# Designing a minibinder against a Rap1a/Tai family immunity protein

The target is a Rap1a/Tai family immunity protein from Desulfobulbus sp., possibly a single domain of it.

Target sequence: MKFFIVALSLLMASMAHAAENREFHVKNAEGLVEICGVSKEDPQYEKAKAFCHGYLVGAYQYYNATVEEKDRFICSSNQNISLSEVTNSFVAWAKRHPEYMKDQAADTLFRYLGEKYPCGSGK

Starting binder: MISRAELIDRVMVRLVLKHAKNAEDAIAIGVVLQLVASELKDDPNITEEELFEITEKKVKERLKNQ

Predicted starting complex, target first:
């Protein structure tokens, strides 16, 4: 009984410690997908969600500011799509594409955005 | 009166234009801003300038250490 209680406490501490020590330095797409896919039950859920949304917005705003219209390949058309919807869809898509997980996170994110929100032939 | 989401977007654009030299900088700015906004979720009356100033201070520290 007491040994089981101690073992359970160590397991709980280990889970909480792993969540608090989760790397918010994104090395590749796998790292970003892990952060964006964190469960709502994780004690770091709100921080991980904020990181994920910030990553998406930061990368996209730089693309918006620097890519000339003729070179654009992402056309969102402003369909009132929430950051949570985009990031959840990105995580689901990424899990079906293990071949991209070692690629740079931003490159993989833009590959998803270009596939999901393609520019049509008519502007 | 603007929504909180629009307020955050205005701050984001201003910070990127002022401080981002590359995509990595813009990503860092986005992350810092969303973390600050999450920490201040209980302050419904924060102004655009207050959010900008708090975030800019943290952004300068983050970008200095890159």
């Amino acid at each position: 009984m007491k040994f089981f209680i101690v073992a359970l406490s160590l397991l709980m501490a280990s889970m909480a410690h792993a969540a608090e020590n989760r790397e918010f330095h994104v090395k590749n797409a796998e790292g970003l997908v892990e952060i964006c896919g964190v469960s709502k039950e994780d004690p770091q859920y709100e921080k991980a969600k904020a990181f994920c949304h910030g990553y998406l917005v930061g990368a996209y705003q730089y693309y918006n500011a620097t890519v000339e219209e003729k070179d654009r390949f992402i056309c969102s058309s402003n369909q009132n799509i929430s950051l949570s919807e985009v990031t959840n869809s990105f995580v689901a898509w990424a899990k079906r594409h293990p071949e991209y997980m070692k690629d740079q996170a931003a490159d993989t994110l833009f590959r998803y955005l270009g596939e999901k929100y393609p520019c049509g032939s008519g502007k | 009166m603007i929504s909180r989401a629009e307020l955050i977007d205005r701050v984001m654009v201003r910070l990127v234009l002022k401080h981002a030299k590359n995509a990595e900088d813009a990503i860092a700015i986005g992350v810092v801003l969303q973390l600050v906004a999450s920490e201040l979720k209980d302050d419904p009356n924060i102004t655009e300038e207050e959010l900008f100033e708090i975030t800019e201070k943290k952004v300068k520290e983050r970008l200095k250490n890159q």

All structures and binding changes here are computational predictions, not observations.

## Round 1

Binder Ala26, in helix 2, rests against target Tyr62. What does Ala26→Leu do to predicted affinity?

Result: Lowers it sharply. No reliable bound arrangement emerges, suggesting that leucine is too bulky this close to the target.

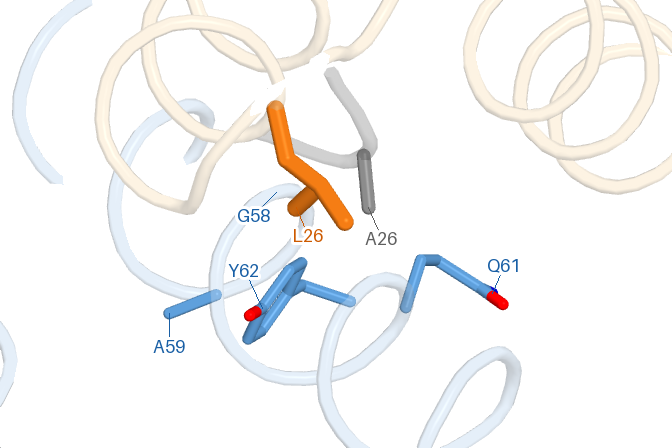
Ala26→Leu near target Gly58, Ala59, Gln61 and Tyr62, with the old side chain gray, the new one orange and target residues blue. These views use one predicted model apiece and draw its polar contacts as dashes; the text counts only contacts that most of the models share.

## Round 2

Binder Ala23, in helix 2, also contacts target Tyr62. Is the Ala23→Leu variant predicted to be a poorer binder than the working design?

Result: No, a much better one, and it becomes the working design. The binder repositions, and Leu23 reaches target Ala59 and Phe110 as well as Tyr62, probably filling hydrophobic space that alanine left empty.

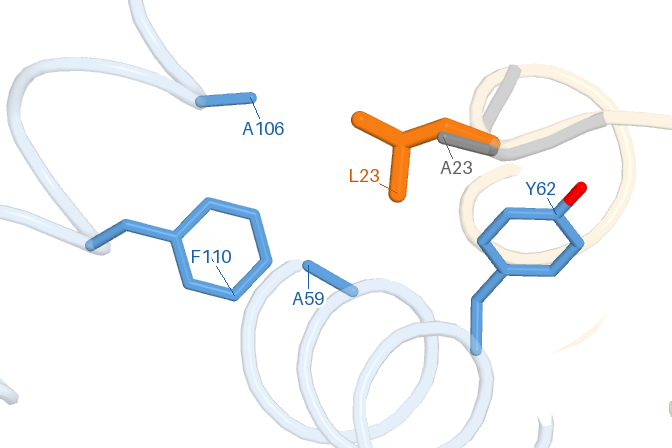
Ala23→Leu with target Ala59, Tyr62, Ala106 and Phe110.

## Round 3

Binder Ile27, in helix 2, lies against target Tyr55 and Ala59. Is a gain, loss or no change in binding expected from Ile27→Leu?

Result: A large loss. Leucine keeps both partners, but the binder shifts. Since the two side chains are isomers, shape probably matters here.

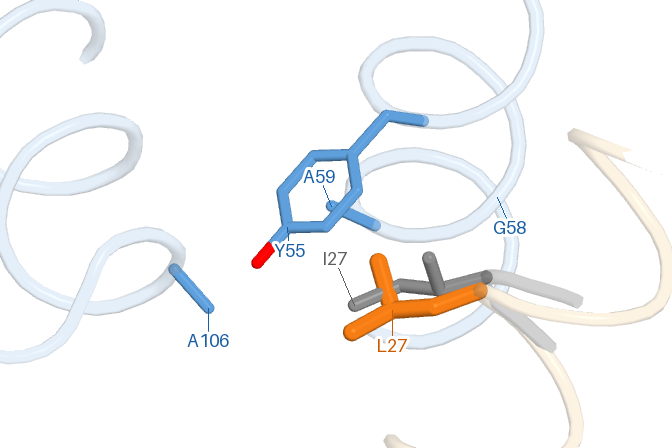
Ile27→Leu with target Tyr55, Gly58, Ala59 and Ala106.

## Round 4

Binder Ala20, in the loop between helices 1 and 2, contacts target Tyr62. Is the Ala20→Phe variant predicted to be the better binder?

Result: No, far worse. Phe20 adds target Ala65 and Thr66, while binder Leu35 loses target Ala50. Accommodating the rigid ring may disturb packing farther away.

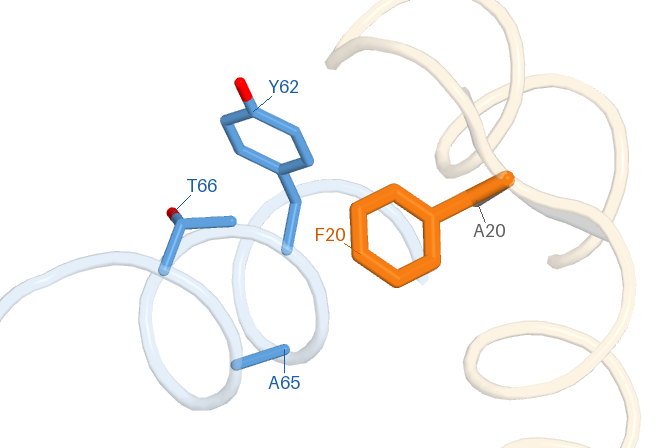
Ala20→Phe with target Tyr62, Ala65 and Thr66.

## Round 5

Binder Met12, in helix 1, covers target Val57, Gly58 and Gln61. What is the predicted verdict on Met12→His: tighter, looser or the same binding?

Result: Much looser. His12 loses Gly58, and the binder moves. A stiff, polar ring probably follows this surface less well than flexible methionine.

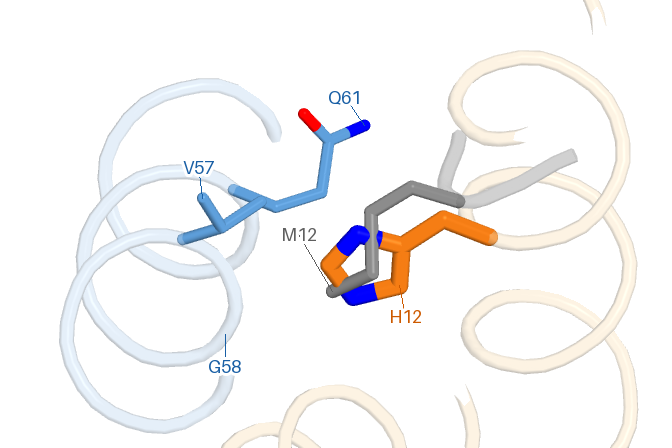
Met12→His with target Val57, Gly58 and Gln61.

## Round 6

Binder Leu35, in helix 2, meets target Lys47 and Ala50. What does Leu35→Met do to computed affinity?

Result: Nothing meaningful, so leucine stays. Met35 trades those partners for target Phe51, apparently exchanging one hydrophobic contact patch for a comparable one.

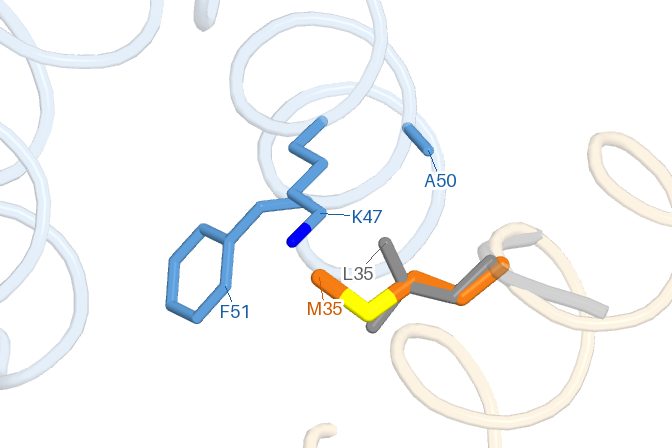
Leu35→Met with target Lys47, Ala50 and Phe51.

## Round 7

Binder Ala20 sits against target Tyr62. Is the Ala20→Met variant expected to be a poorer binder?

Result: No, an equivalent one, and alanine stays. Met20 keeps Tyr62, but the binder shifts, separating its Met12 from target Gly58 and its Leu23 from target Phe110. Flexibility may make methionine more tolerable than phenylalanine.

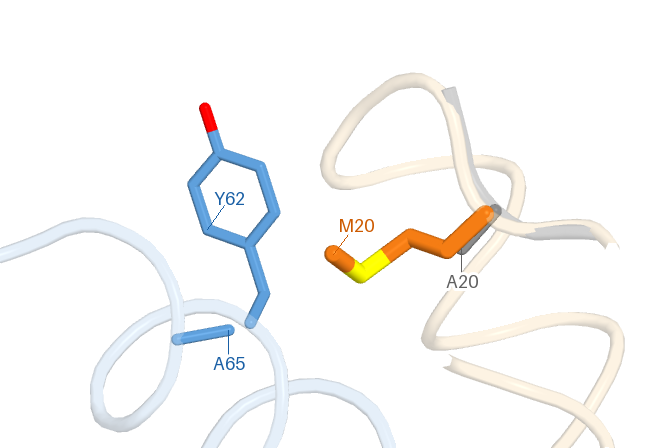
Ala20→Met near target Tyr62 and Ala65, with the old binder overlaid on the new pose.

## Round 8

Binder Ala20 contacts target Tyr62, while binder Gln34, in helix 2, spans target Ala50, His53 and Gly54. Is a gain, loss or no change in binding predicted for Ala20→Ser/Gln34→Val?

Result: A large loss. Ser20 only grazes Tyr62, and Val34 keeps glutamine's partners. Serine's polarity or valine's weaker helix preference could contribute, but their effects cannot be separated.

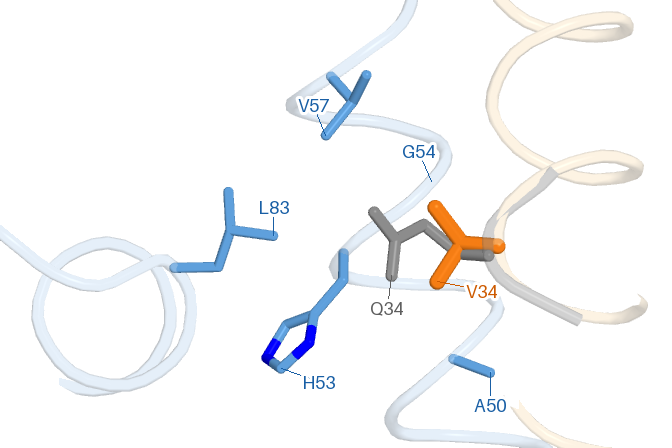
Gln34→Val with target Ala50, His53, Gly54, Val57 and Leu83.

## Round 9

Binder Asn22, in the loop, only brushes target Tyr62. Is the Asn22→His variant predicted to bind better?

Result: No, worse. His22 remains marginal, although the backbone of binder Lys21 gains a hydrogen bond to Tyr62. The contacts do not explain the decline.

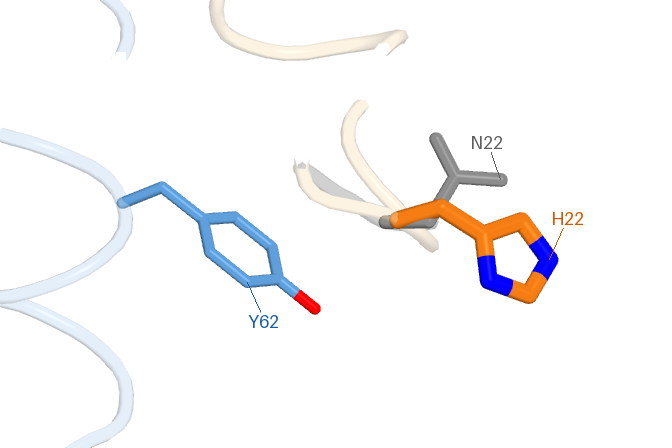
Asn22→His beside target Tyr62.

## Round 10

Binder Leu17, in helix 1, makes glancing contact with target Ala65. Is modelled binding tighter, looser or the same with Leu17→Lys?

Result: Tighter, and the substitution joins Leu23 in the working design. Lys17 has no persistent target partner, so contacts do not account for the gain. A charged side chain may simply suit a largely exposed position.

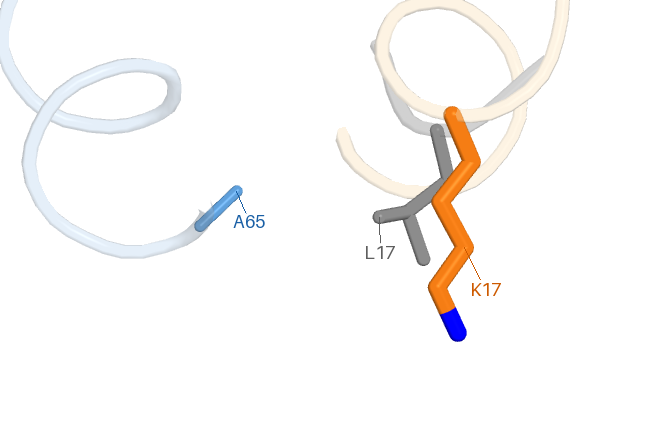
Leu17→Lys near target Ala65.

## Round 11

Binder Lys21, in the loop, scarcely reaches target Tyr62. What does Lys21→Arg do to predicted affinity?

Result: It holds steady, and lysine stays. Arginine is equally peripheral and keeps the positive charge, which probably explains the indifference.

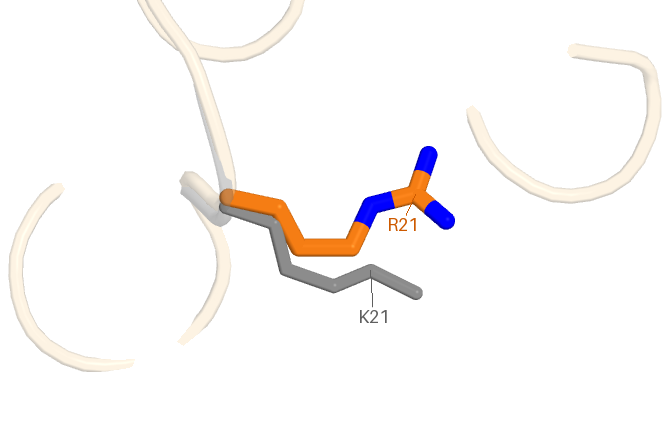
Lys21→Arg, with no target residue near enough to draw.

## Round 12

Binder Ala20 touches target Tyr62, and binder Leu35 touches target Lys47 and Ala50. Is the Ala20→Gly/Leu35→Phe variant predicted to be a poorer binder?

Result: No, an equivalent one, and neither substitution is kept. Phe35 adds target Glu23, Phe24 and Phe51, but Gly20 nearly leaves Tyr62 and binder Val31 loses target Tyr55. Gains and losses may cancel.

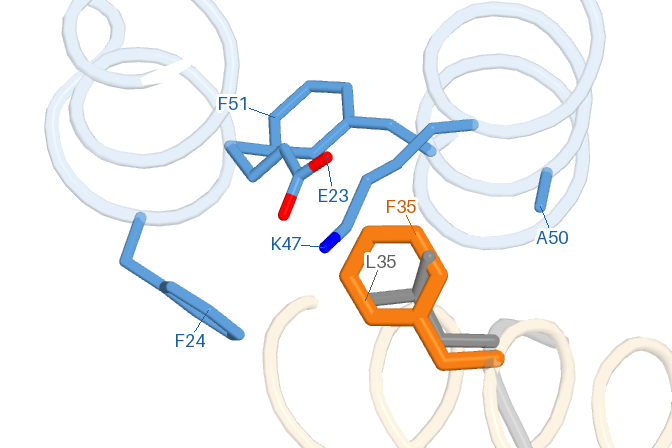
Leu35→Phe with target Glu23, Phe24, Lys47, Ala50 and Phe51.

## Round 13

Binder Gly30, in helix 2, lightly touches target Gly54 and Gly58. Is a gain, loss or no change in binding computed for Gly30→His?

Result: A large loss, with no dependable docked structure. Facing glycines let helices approach closely, so a histidine ring probably wedges them apart.

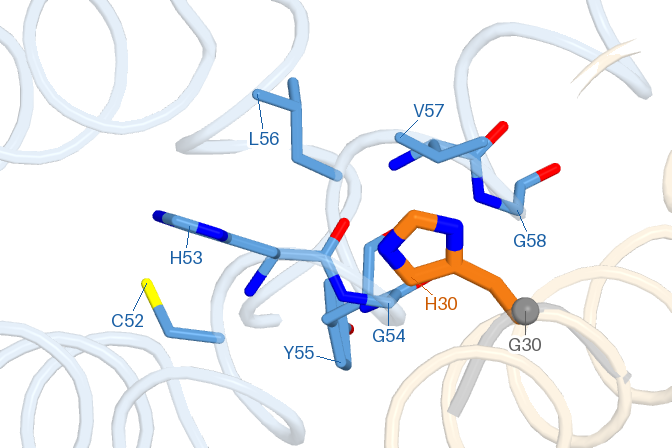
Gly30→His overlaid on the earlier design's pose, beside target residues Cys52 through Gly58.

## Round 14

Binder Asn22 skims target Tyr62, while binder Ile27 contacts target Tyr55 and Ala59. Is the Asn22→Gln/Ile27→Leu variant predicted to be the better binder?

Result: No, far worse, and its placement on the target is uncertain. Ile27→Leu alone was very costly in round 3 and could be sufficient here. The effect of Gln22 is unknown.

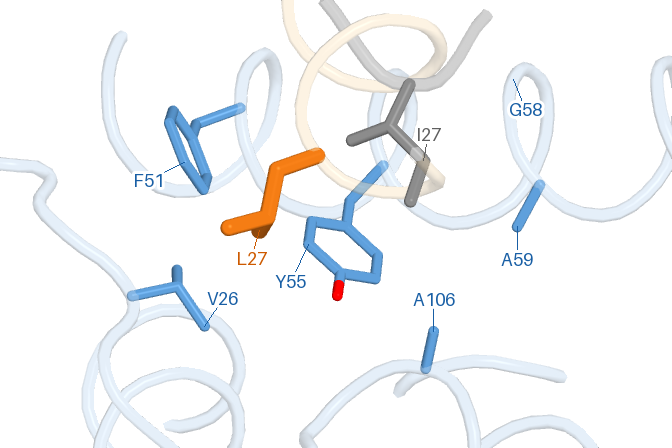
Ile27→Leu overlaid on the earlier design's pose, near target Phe51, Tyr55, Gly58 and Ala59.

## Round 15

Binder Ala20 contacts target Tyr62, and binder Leu23 nestles among target Ala59, Tyr62 and Phe110. What is the predicted verdict on Ala20→Asn/Leu23→Glu: tighter, looser or the same?

Result: Much looser. Both new residues touch Tyr62, but position 23 loses Ala59 and Phe110. A charge in that hydrophobic site is a plausible cause, though Asn20 may contribute.

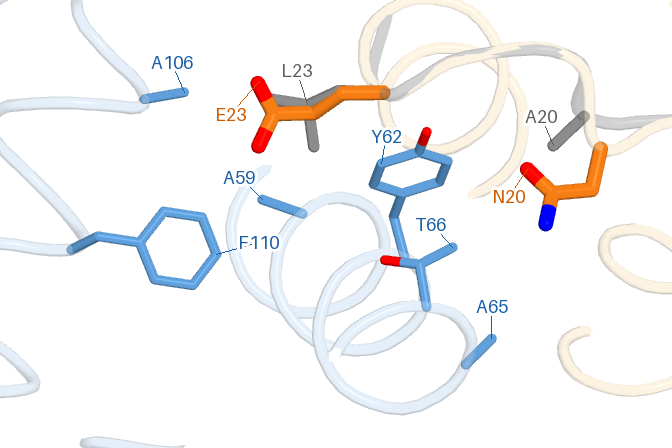
Ala20→Asn/Leu23→Glu with target Ala59, Tyr62, Ala65, Thr66, Ala106 and Phe110.

## Round 16

Binder Ala20 leans on target Tyr62. What does Ala20→Asp do to expected affinity?

Result: Lowers it. Asp20 keeps Tyr62, but binder Val16 loses target Gln61. A carboxylate may be a poor neighbor for the aromatic ring.

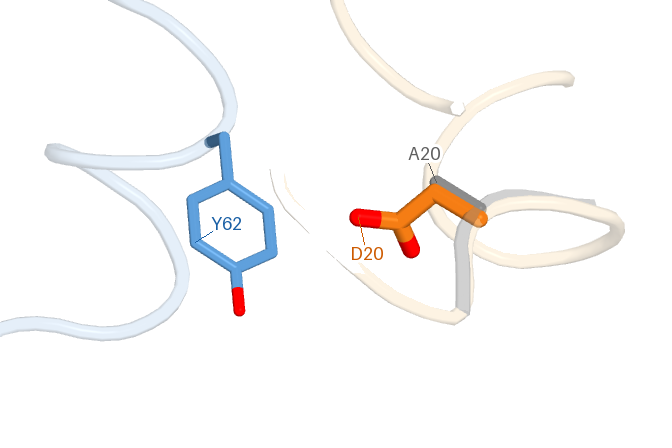
Ala20→Asp beside target Tyr62.

## Round 17

Binder Ile27 sits against target Tyr55 and Ala59. Is the Ile27→Glu variant predicted to be a poorer binder?

Result: Yes, much poorer. Glu27 keeps both partners and hydrogen-bonds to Tyr55. Elsewhere, binder Asp9 gains a hydrogen bond to target Gln61 and binder Val16 reaches target Tyr62, while binder Val31 loses target Gly54. The new bonds probably cannot repay burying a charge and losing isoleucine's shape.

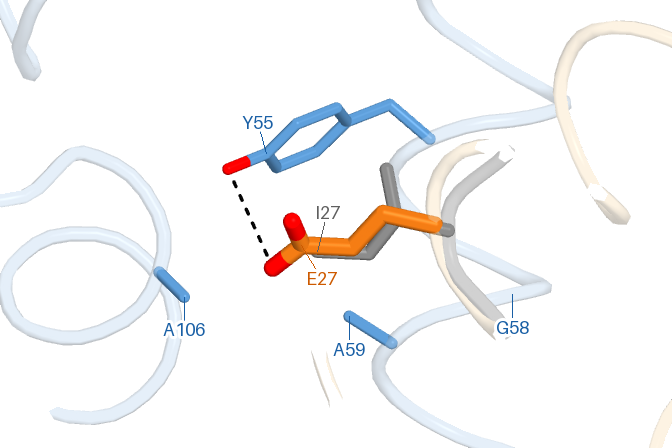
Ile27→Glu with target Tyr55, Gly58, Ala59 and Ala106.

## Round 18

Binder Val16, in helix 1, contacts target Gln61, and binder Gln34 contacts target Ala50, His53 and Gly54. Is a gain, loss or no change in binding predicted for Val16→Leu/Gln34→Tyr?

Result: A gain, and both enter the working design. Leu16 keeps Gln61, while Tyr34 extends to target Val57 and Leu83. Binder Asp9 gains a hydrogen bond to target Gln61 and binder Leu35 reaches target Phe51, although binder Met12 and Val31 lose target Gln61 and Gly54, respectively. Tyrosine's broader coverage may help, but neither substitution is tested alone.

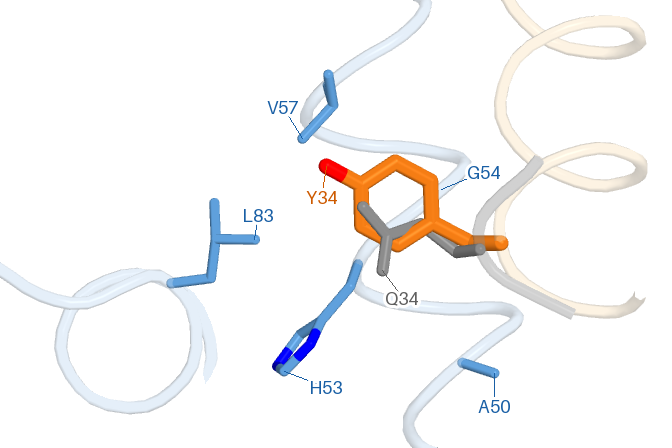
Gln34→Tyr with target Ala50, His53, Gly54, Val57 and Leu83.

## Round 19

Binder Ile27 still meets target Tyr55 and Ala59. Is the Ile27→Val variant predicted to be the better binder?

Result: No, comparable, so isoleucine stays. Val27 keeps both partners, and the backbone of binder Asn22 gains a hydrogen bond to target Tyr62. Unlike leucine and glutamate, valine shares isoleucine's branch next to the backbone, which may be what this site needs.

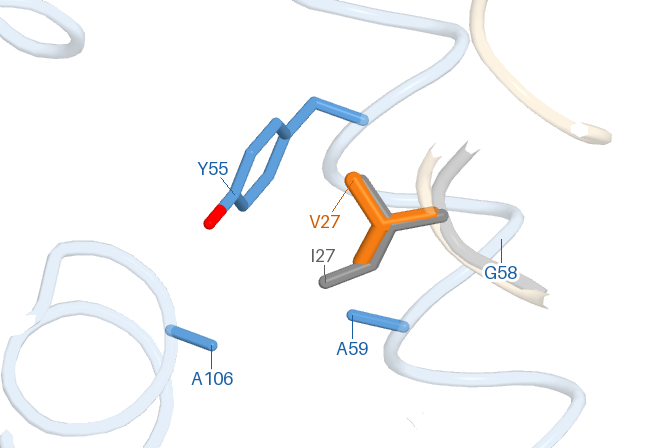
Ile27→Val with target Tyr55, Gly58, Ala59 and Ala106.

## The final design

The best design comes from round 18 and carries Val16→Leu/Leu17→Lys/Ala23→Leu/Gln34→Tyr. It is predicted to bind far better than the starting design, with a confidently modelled interface.

Final binder: MISRAELIDRVMVRLLKKHAKNLEDAIAIGVVLYLVASELKDDPNITEEELFEITEKKVKERLKNQ

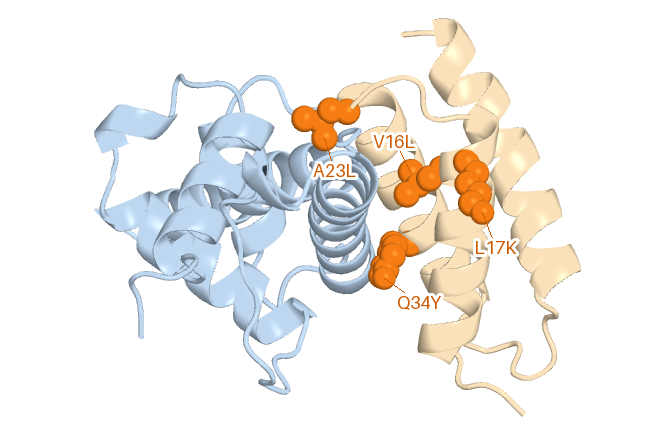
The final complex, with the target pale blue, the binder pale orange and side chains that differ from the start as orange spheres.

## What this target wants

The predictions favor a largely hydrophobic binder helix laid along the target helix from Lys47 to Tyr62. On binder helix 2, they favor leucine at 23 against target Ala59, Tyr62 and Phe110, and isoleucine or valine at 27 against target Tyr55 and Ala59. Binder Ala26 and Gly30 appear to need their small size. Farther along, binder Val31 meets target Phe51 and Tyr55, binder position 35 accepts leucine or methionine, and binder Tyr34, favored together with Leu16, reaches target Val57 and Leu83.

On binder helix 1, Met12 covers target Val57, while Leu16 and a hydrogen bond from Asp9 engage target Gln61. Peripheral binder position 17 does better with lysine than leucine. In the loop, alanine suffices at 20.

The predictions argue against bulk at binder positions 26 and 30, leucine or glutamate at 27, histidine at 12 or 22, phenylalanine or aspartate at 20, and probably a charge at 23. Extra contacts and hydrogen bonds do not by themselves improve predicted binding, and seem to help only when the side chain suits the shape and polarity of its site.